# Nanobody mutations at a strand and helix of a bacterial SecA target

The target, a bacterial protein annotated as the protein export ATPase SecA, or perhaps one domain of it: MTIVYQQESSFKLDEMLALYRASGINRPLDDSARMAIMLASSNLLIGARLDGNLVGLARCLTDKAYVVYICDLLVDKAYQQQGIGKALLSAVQQATGPQVQQLLRSAPSAMQYYPAVGFTAIDNAFHIQRQC

The starting binder, a nanobody of 121 residues: QVQLQESGGGLVQAGGSLRLSCAASGTTFSIFIMGWYRQAPGKEREFVAAIRLIGSTDYADSVKGRFTISRDNAKNTVYLQMNSLKPEDTAVYYCAVKTISIRTGGDLYYWGQGTQVTVSS

Here is the predicted structure of the unmutated complex.
């Protein structure tokens, strides 16, 4: 199976939403205007493509100097557990380098995944929950 | 298959300048890291400079302040501006790139054939 990993300037909204649905990630997919704003506001996008079809992505916000927040890391369920997520994370690390902290918030089901690929859990993060 | 073509090497007097370039072709995937290594006769290949896709750079201590790496992402080309050259900079300079293998998803490196830089005293 041949998968191309590439930085993308943007995604077509329909192909992005199809991937989000196929991944099972919990995002406001029925609010296409909000999803478009989330996409347009992201300044580091890495796509994984099988024969041109988007099968995974990393959607990131970065100041390019100190931190990259990995907002979404997702892979089509049909292609999960085949190393695509790990390759996407490696692409983010390679694109940003050792001076840039990689930061994310894990889904409950992925709490064992991120340490296995090199992340360290932290205990000093705080949030105010979204109301919608 | 990535093909790397270096250019810009040559003979220069100490204190002079050279600009190396390396164009990568034959790829539809992103090249996340581009850089330069060098090898003097009888020595191991050593790191010189690297630049990441988003523009962050890293330099060997021996070249900081004298060399500047840059890249043009649209052309998949990396440049090394070498100023205040010293005889100790004499080496074959190799372009190197790092990417994600389309077959395995693991790290993949490609190397150029090298270009000679000779700095006379």
């Amino acid at each position: 199976m041949t998968i191309v990993y590439q930085q993308e300037s943007s995604f077509k909204l329909d192909e992005m939403l199809a991937l989000y649905r196929a991944s099972g990630i919990n995002r406001p997919l029925d609010d296409s205007a909000r999803m478009a704003i989330m996409l347009a506001s992201s300044n580091l996008l890495i796509g994984a493509r099988l024969d041109g079809n988007l099968v995974g992505l990393a959607r990131c916000l970065t100041d390019k100097a100190y931190v990259v927040y990995i907002c979404d890391l997702l892979v089509d369920k049909a292609y999960q557990q085949q190393g695509i997520g790990k390759a996407l994370l490696s692409a983010v690390q390679q694109a940003t380098g050792p001076q840039v902290q990689q930061l994310l918030r894990s889904a409950p089901s992925a709490m064992q995944y991120y340490p296995a690929v090199g992340f360290t859990a932290i205990d000093n993060a705080f949030h105010i929950q979204r109301q919608c | 298959q990535v093909q790397l073509q270096e250019s810009g090497g040559g003979l220069v007097q100490a204190g002079g300048s050279l600009r190396l370039s390396c164009a990568a072709s034959g790829t539809t995937f992103s090249i996340f890291i581009m850089g330069w290594y060098r090898q003097a006769p009888g020595k191991e290949r050593e790191f010189v400079a690297a630049i990441r896709l988003i523009g962050s750079t890293d330099y060997a201590d021996s070249v900081k302040g004298r060399f500047t790496i840059s890249r043009d992402n649209a052309k998949n080309t990396v440049y090394l501006q070498m100023n205040s050259l010293k005889p100790e900079d004499t080496a074959v300079y190799y372009c190197a790139v790092k990417t994600i293998s389309i077959r395995t998803g693991g790290d993949l490196y490609y190397w150029g054939q090298g270009t000679q830089v000779t700095v006379s005293s």

The site combines the target's N-terminal tail and strand (M1 to Q7), a helix running through A87 to T96, and the loop that follows it. Target residues L44, I46, T62 and K64 lie alongside. The binder's CDR1 reaches both strand and helix, CDR2 covers the end of the helix, and CDR3 extends from the helix to the N terminus. Residues are numbered sequentially along each chain, with no antibody scheme.

All structures and binding effects here are computed, not measured, and may be mistaken. Each mutant is made from and compared with the reference, the best design up to that point.

## 1. S30I + S56D

S30I + S56D gives a large predicted loss, and the starting design remains the reference. Originally, S30 in CDR1 pairs its backbone with target Y5, rests against Q6 and hydrogen-bonds to the Q7 backbone. S56 in CDR2 bonds to the backbone of target T96. The mutant cannot be placed reliably, so its contacts are unknown. Isoleucine lacks a hydroxyl and aspartate is a poor partner for a backbone carbonyl, so either could be responsible.

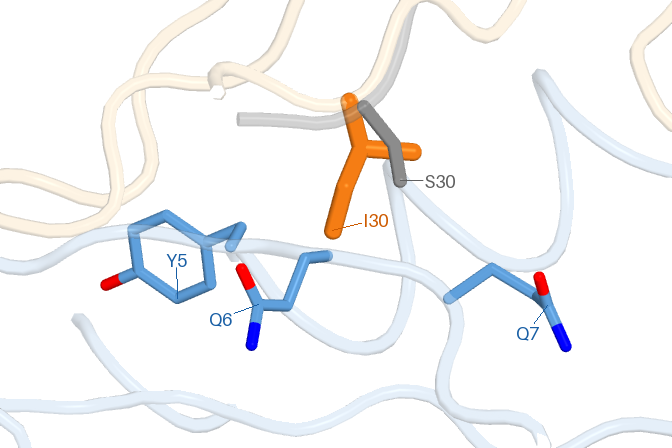
S30I laid onto the earlier design's pose near target Y5, Q6 and Q7, with the old side chain gray, the new one orange and target residues blue. Dashes in these pictures mark polar contacts in a single prediction; a bond that most other predictions lack is treated as absent in the text.

## 2. S56N + K98A

S56N + K98A is predicted to strengthen binding and becomes the reference. Asparagine, which can donate a hydrogen bond as serine does, keeps the link to the target T96 backbone. In CDR3, alanine only grazes target Q94, where lysine lay against it. The backbone of binder T99 now bonds to Q94, while binder D107 loses its bond to target S90. The shorter side chain may let CDR3 settle differently, but neither mutation can be credited alone.

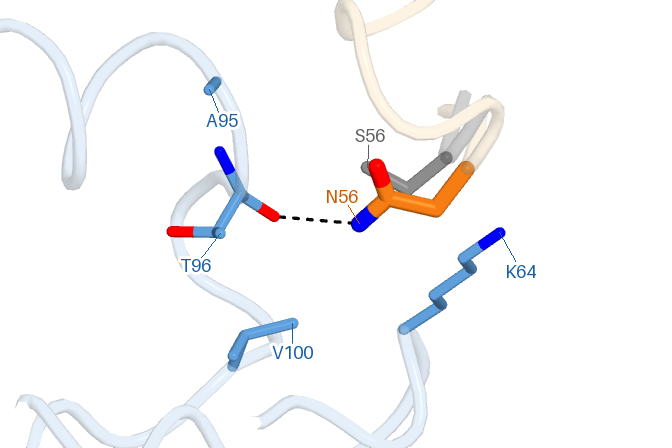
S56N beside target K64, A95, T96 and V100.

## 3. R52Y

With R52Y, the modelled interaction gets stronger, and the mutation is carried forward. Arginine in CDR2 bonds to the target Q94 backbone and lies along T96 and G97. Tyrosine gives up that bond but extends the packing to target P98. Aromatic rings sit well against glycine and proline, which probably makes this loop a better match for a flat side chain than a flexible, charged one.

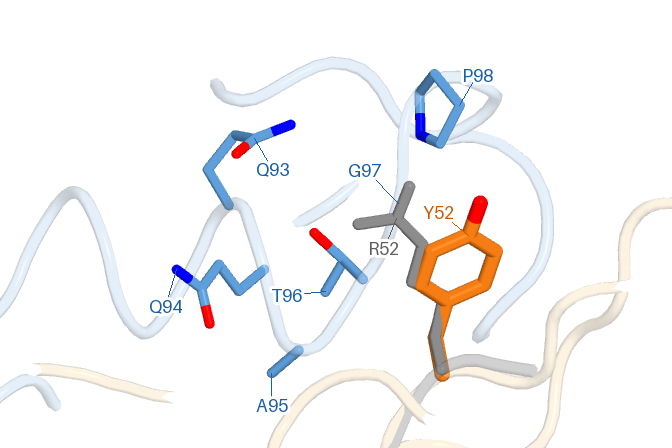
R52Y at the target segment from Q93 to P98.

## 4. I100V

I100V is disfavored by the calculation, so isoleucine stays. This CDR3 residue sits between Y5 of the target strand and S90 and A91 of the helix. Valine keeps those neighbors and adds target A87, and binder D107 regains its bond to target S90. The contacts therefore do not explain the loss, though a side chain one carbon smaller may fill the space less snugly.

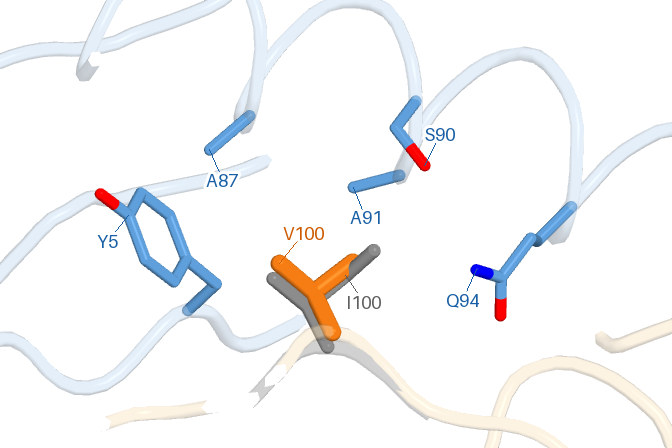
I100V among target Y5, A87, S90, A91 and Q94.

## 5. F29S

F29S brings a predicted gain and joins the reference. Despite its size, the CDR1 phenylalanine makes only glancing contact with target V4 and Y5. Serine fits against Y5 and hydrogen-bonds to its backbone, and neighboring binder T28 comes to rest on target V4. An exposed strand offers backbone polar groups, which a small hydroxyl-bearing residue appears to use better than a bulky ring.

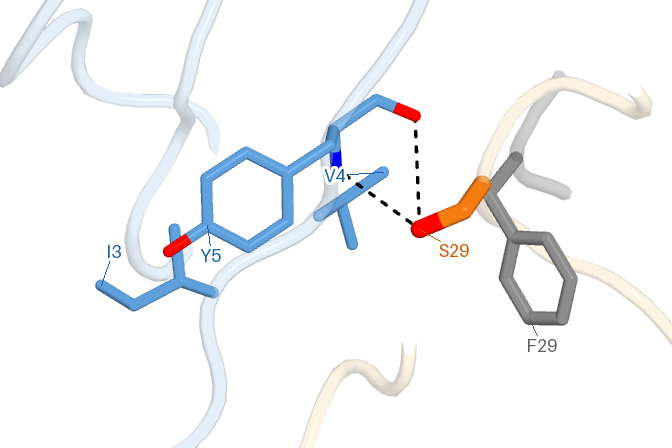
F29S next to target I3, V4 and Y5.

## 6. I33T

The I33T mutant is predicted to bind more tightly and takes over as the reference. Isoleucine in CDR1 simply packs against target Q94, whereas threonine, also branched but polar, bonds to its backbone. Carbonyls near the end of a helix often lack partners, which may explain the benefit. Elsewhere, binder A98 closes on Q94, and binder I54 trades packing on target A95 for T62.

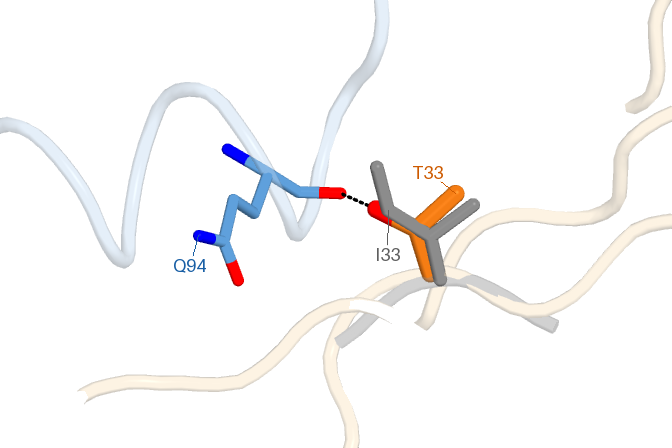
I33T beside target Q94.

## 7. T28I + A98K

T28I + A98K leaves predicted binding about the same, and the reference stands. In CDR1, isoleucine packs on target V4, which threonine only brushes in this reference. The restored CDR3 lysine lies against target Q94, as alanine does. Target Y5 gains contact with binder F32 but loses packing from S29. The mutations may each matter little, or their effects may cancel.

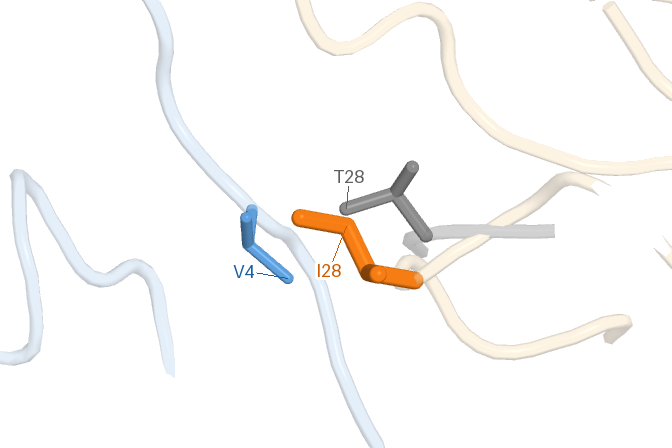
T28I beside target V4.

## 8. F32I

F32I produces a large predicted loss and is dropped. The CDR1 phenylalanine sits at the heart of the site, touching target I46 and the helix residues A91, Q94 and A95. With isoleucine, no trustworthy binding arrangement emerges. Both residues are hydrophobic, so the ring's reach and flat shape probably matter in this largely nonpolar recess.

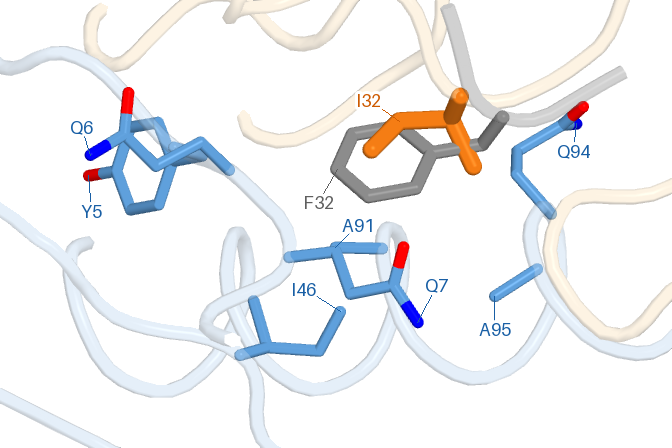
F32I with target Y5 to Q7, I46, A91, Q94 and A95.

## 9. S29F + D107E

For S29F + D107E, the modelled interaction gets weaker, and neither mutation is kept. Phenylalanine forfeits the bond to the target Y5 backbone and again only skims the strand. In CDR3, glutamate packs on target S90 in place of aspartate's hydrogen bond to Q94. New contacts from binder F32 to target Q6 and binder T57 to target Q99 evidently do not compensate. Mutant 5 suggests that losing serine contributes, while glutamate's share is unknown.

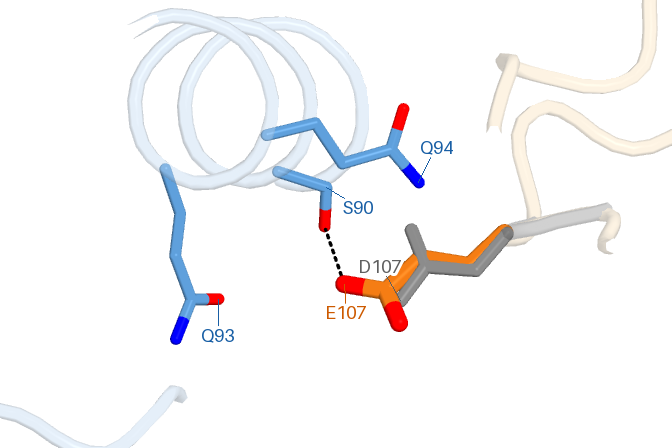
D107E near target S90, Q93 and Q94.

## 10. T33P

T33P is predicted to weaken binding, so threonine is retained. Proline touches target Q94 but, like the earlier isoleucine, has no side-chain donor for its backbone. Binder D107 picks up a bond to target S90, but binder S29, F32 and I54 lose packing on target Y5, I46 and T62, respectively. Both comparisons point to the value of threonine's hydroxyl, and proline may also distort CDR1.

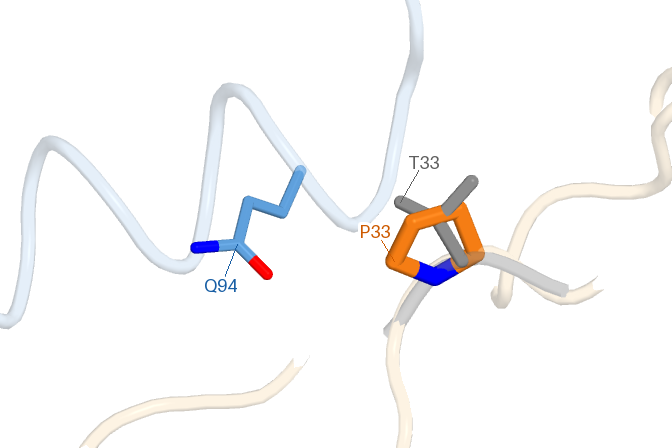
T33P beside target Q94.

## 11. L53E

L53E makes little predicted difference and is not adopted. Like leucine, glutamate at this CDR2 position packs on target Q7 and A95 and forms a backbone-to-backbone bond with A95. Binder F32 adds contact with target Q6. The position likely tolerates charge because its hydrogen bond needs no side chain and glutamate's methylenes can supply the packing.

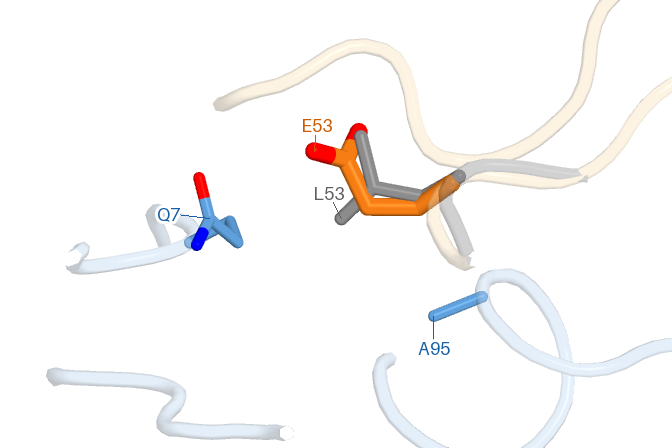
L53E beside target Q7 and A95.

## 12. I102H

The calculation rates I102H about level with the reference, which stays in place. Isoleucine in CDR3 lies along target T2, I3 and V4, while histidine packs only on T2. Both pair their backbone with I3, suggesting that this pairing matters more than side-chain coverage of the target's N terminus.

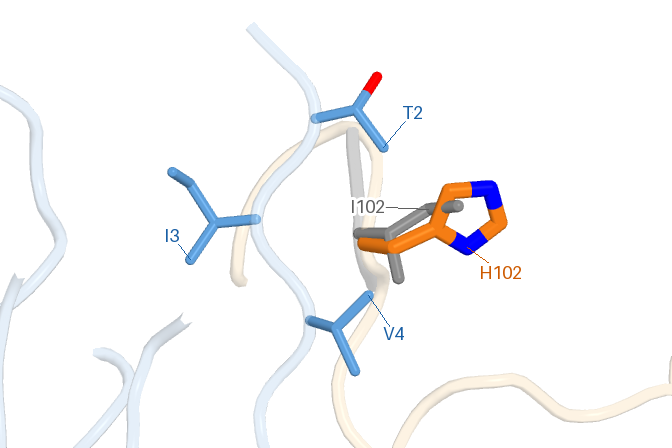
I102H along target T2, I3 and V4.

## 13. G105Y

The G105Y mutant is predicted to bind more weakly and is set aside. The CDR3 glycine has only marginal contact with target Y5 and A87. Tyrosine reaches target K86, and binder F32 gains contact with Y5. However, binder I102 loses both its backbone pairing and its packing with target I3, and binder I54 leaves target T62. Glycine may permit a loop shape that a large side chain disturbs.

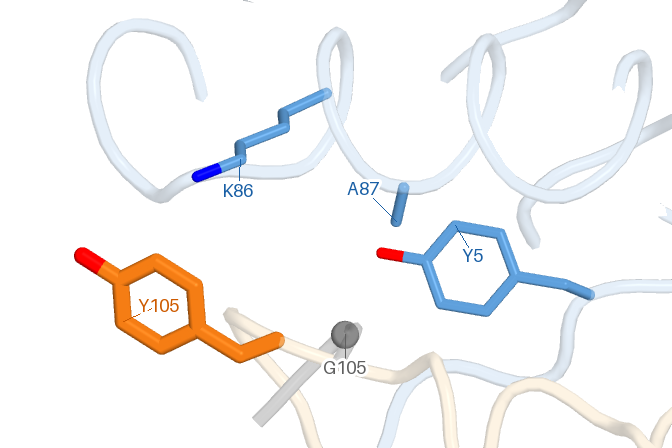
G105Y near target Y5, K86 and A87.

## 14. A98S

A98S has essentially no predicted effect, and alanine remains. Serine at this CDR3 position replaces packing against target Q94 with a hydrogen bond to it. Q94 already has polar partners in binder T33, T99 and D107, so another may barely repay the cost of stripping water from the hydroxyl.

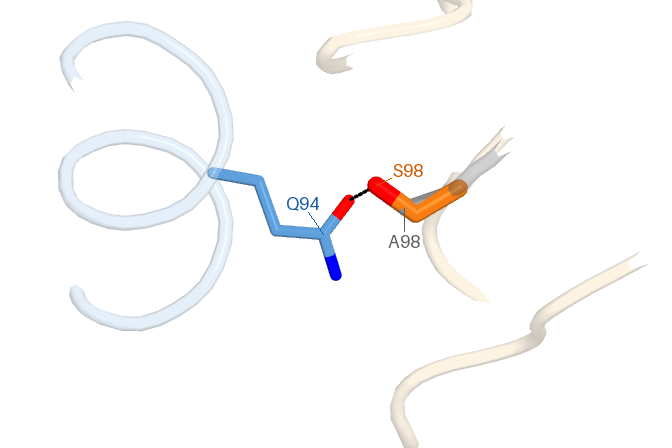
A98S beside target Q94.

## 15. T99V

T99V results in a predicted loss and is not carried forward. The CDR3 threonine bonds to target Q94 through its own backbone, while the similarly shaped valine keeps no lasting contact with the target. Binder S29 and I54 also lose packing on target Y5 and T62. Since valine has the same backbone, the effect is probably indirect, with the hydroxyl helping to position the loop.

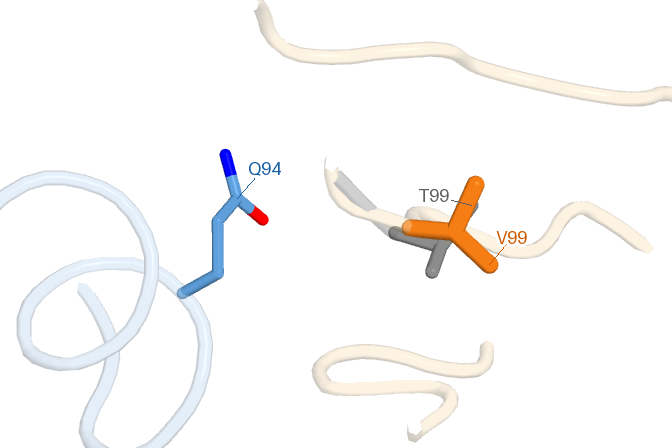
T99V near target Q94.

## 16. D107P

D107P is disfavored by the calculation, leaving the reference unchanged. Proline rests on target Q94 but cannot replace the CDR3 aspartate's hydrogen bond. Binder A98 and T99 lose their contacts with Q94, and binder S29 its packing on target Y5. A new bond from binder T33 to Q94, and packing of binder F32 and I100 on target Y5 and A87, do not offset this. Proline plausibly both removes a polar partner and constrains the loop.

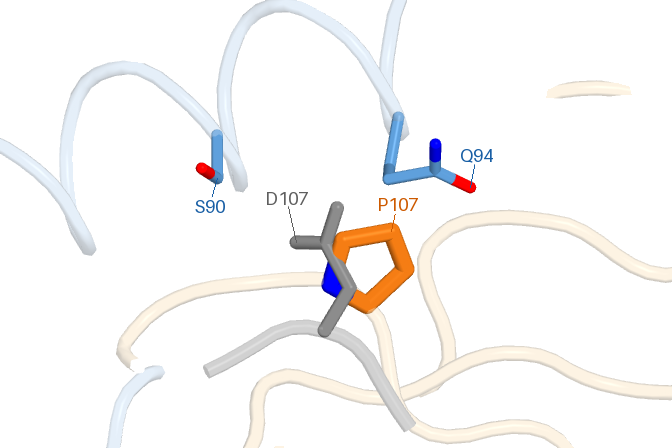
D107P near target S90 and Q94.

## What this target asks of a binder

The best design overall is mutant 6, carrying F29S + I33T + R52Y + S56N + K98A. It shows a large predicted gain over the start, and its interface is modelled with confidence.

Its sequence: QVQLQESGGGLVQAGGSLRLSCAASGTTSSIFTMGWYRQAPGKEREFVAAIYLIGNTDYADSVKGRFTISRDNAKNTVYLQMNSLKPEDTAVYYCAVATISIRTGGDLYYWGQGTQVTVSS

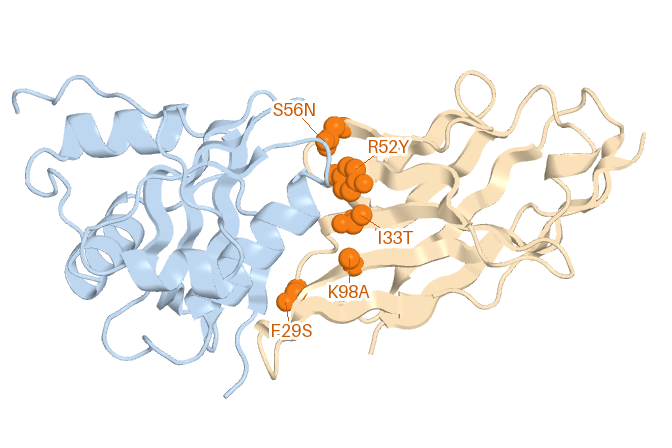
The final complex, with the target pale blue, the binder pale orange and the side chains that differ from the start as orange spheres.

The predictions favor a well-fitted nonpolar center. Binder F32 supplies an aromatic ring against target I46 and the helix, and binder I100 fills the space between helix and strand. Smaller hydrophobic replacements are disfavored at both, especially at 32. A second ring, binder Y52, suits the target loop at G97 and P98.

Around this center, the calculation favors small polar residues that meet exposed target backbone: binder S29 and T33 at target Y5 and Q94. Binder S30 and N56 make similar bonds, though their separate contributions are untested. Binder T99 and D107 are best kept as partners for target Q94, and G105 appears to support the backbone pairing of binder I102 with target I3.

Binder positions 53, 98 and 102 tolerate the substitutions tried in the final design, without predicted benefit. The changes to avoid, on these predictions, are bulky rings at 29 and 105, proline at 33 or 107, valine at 99, and the combination S30I + S56D.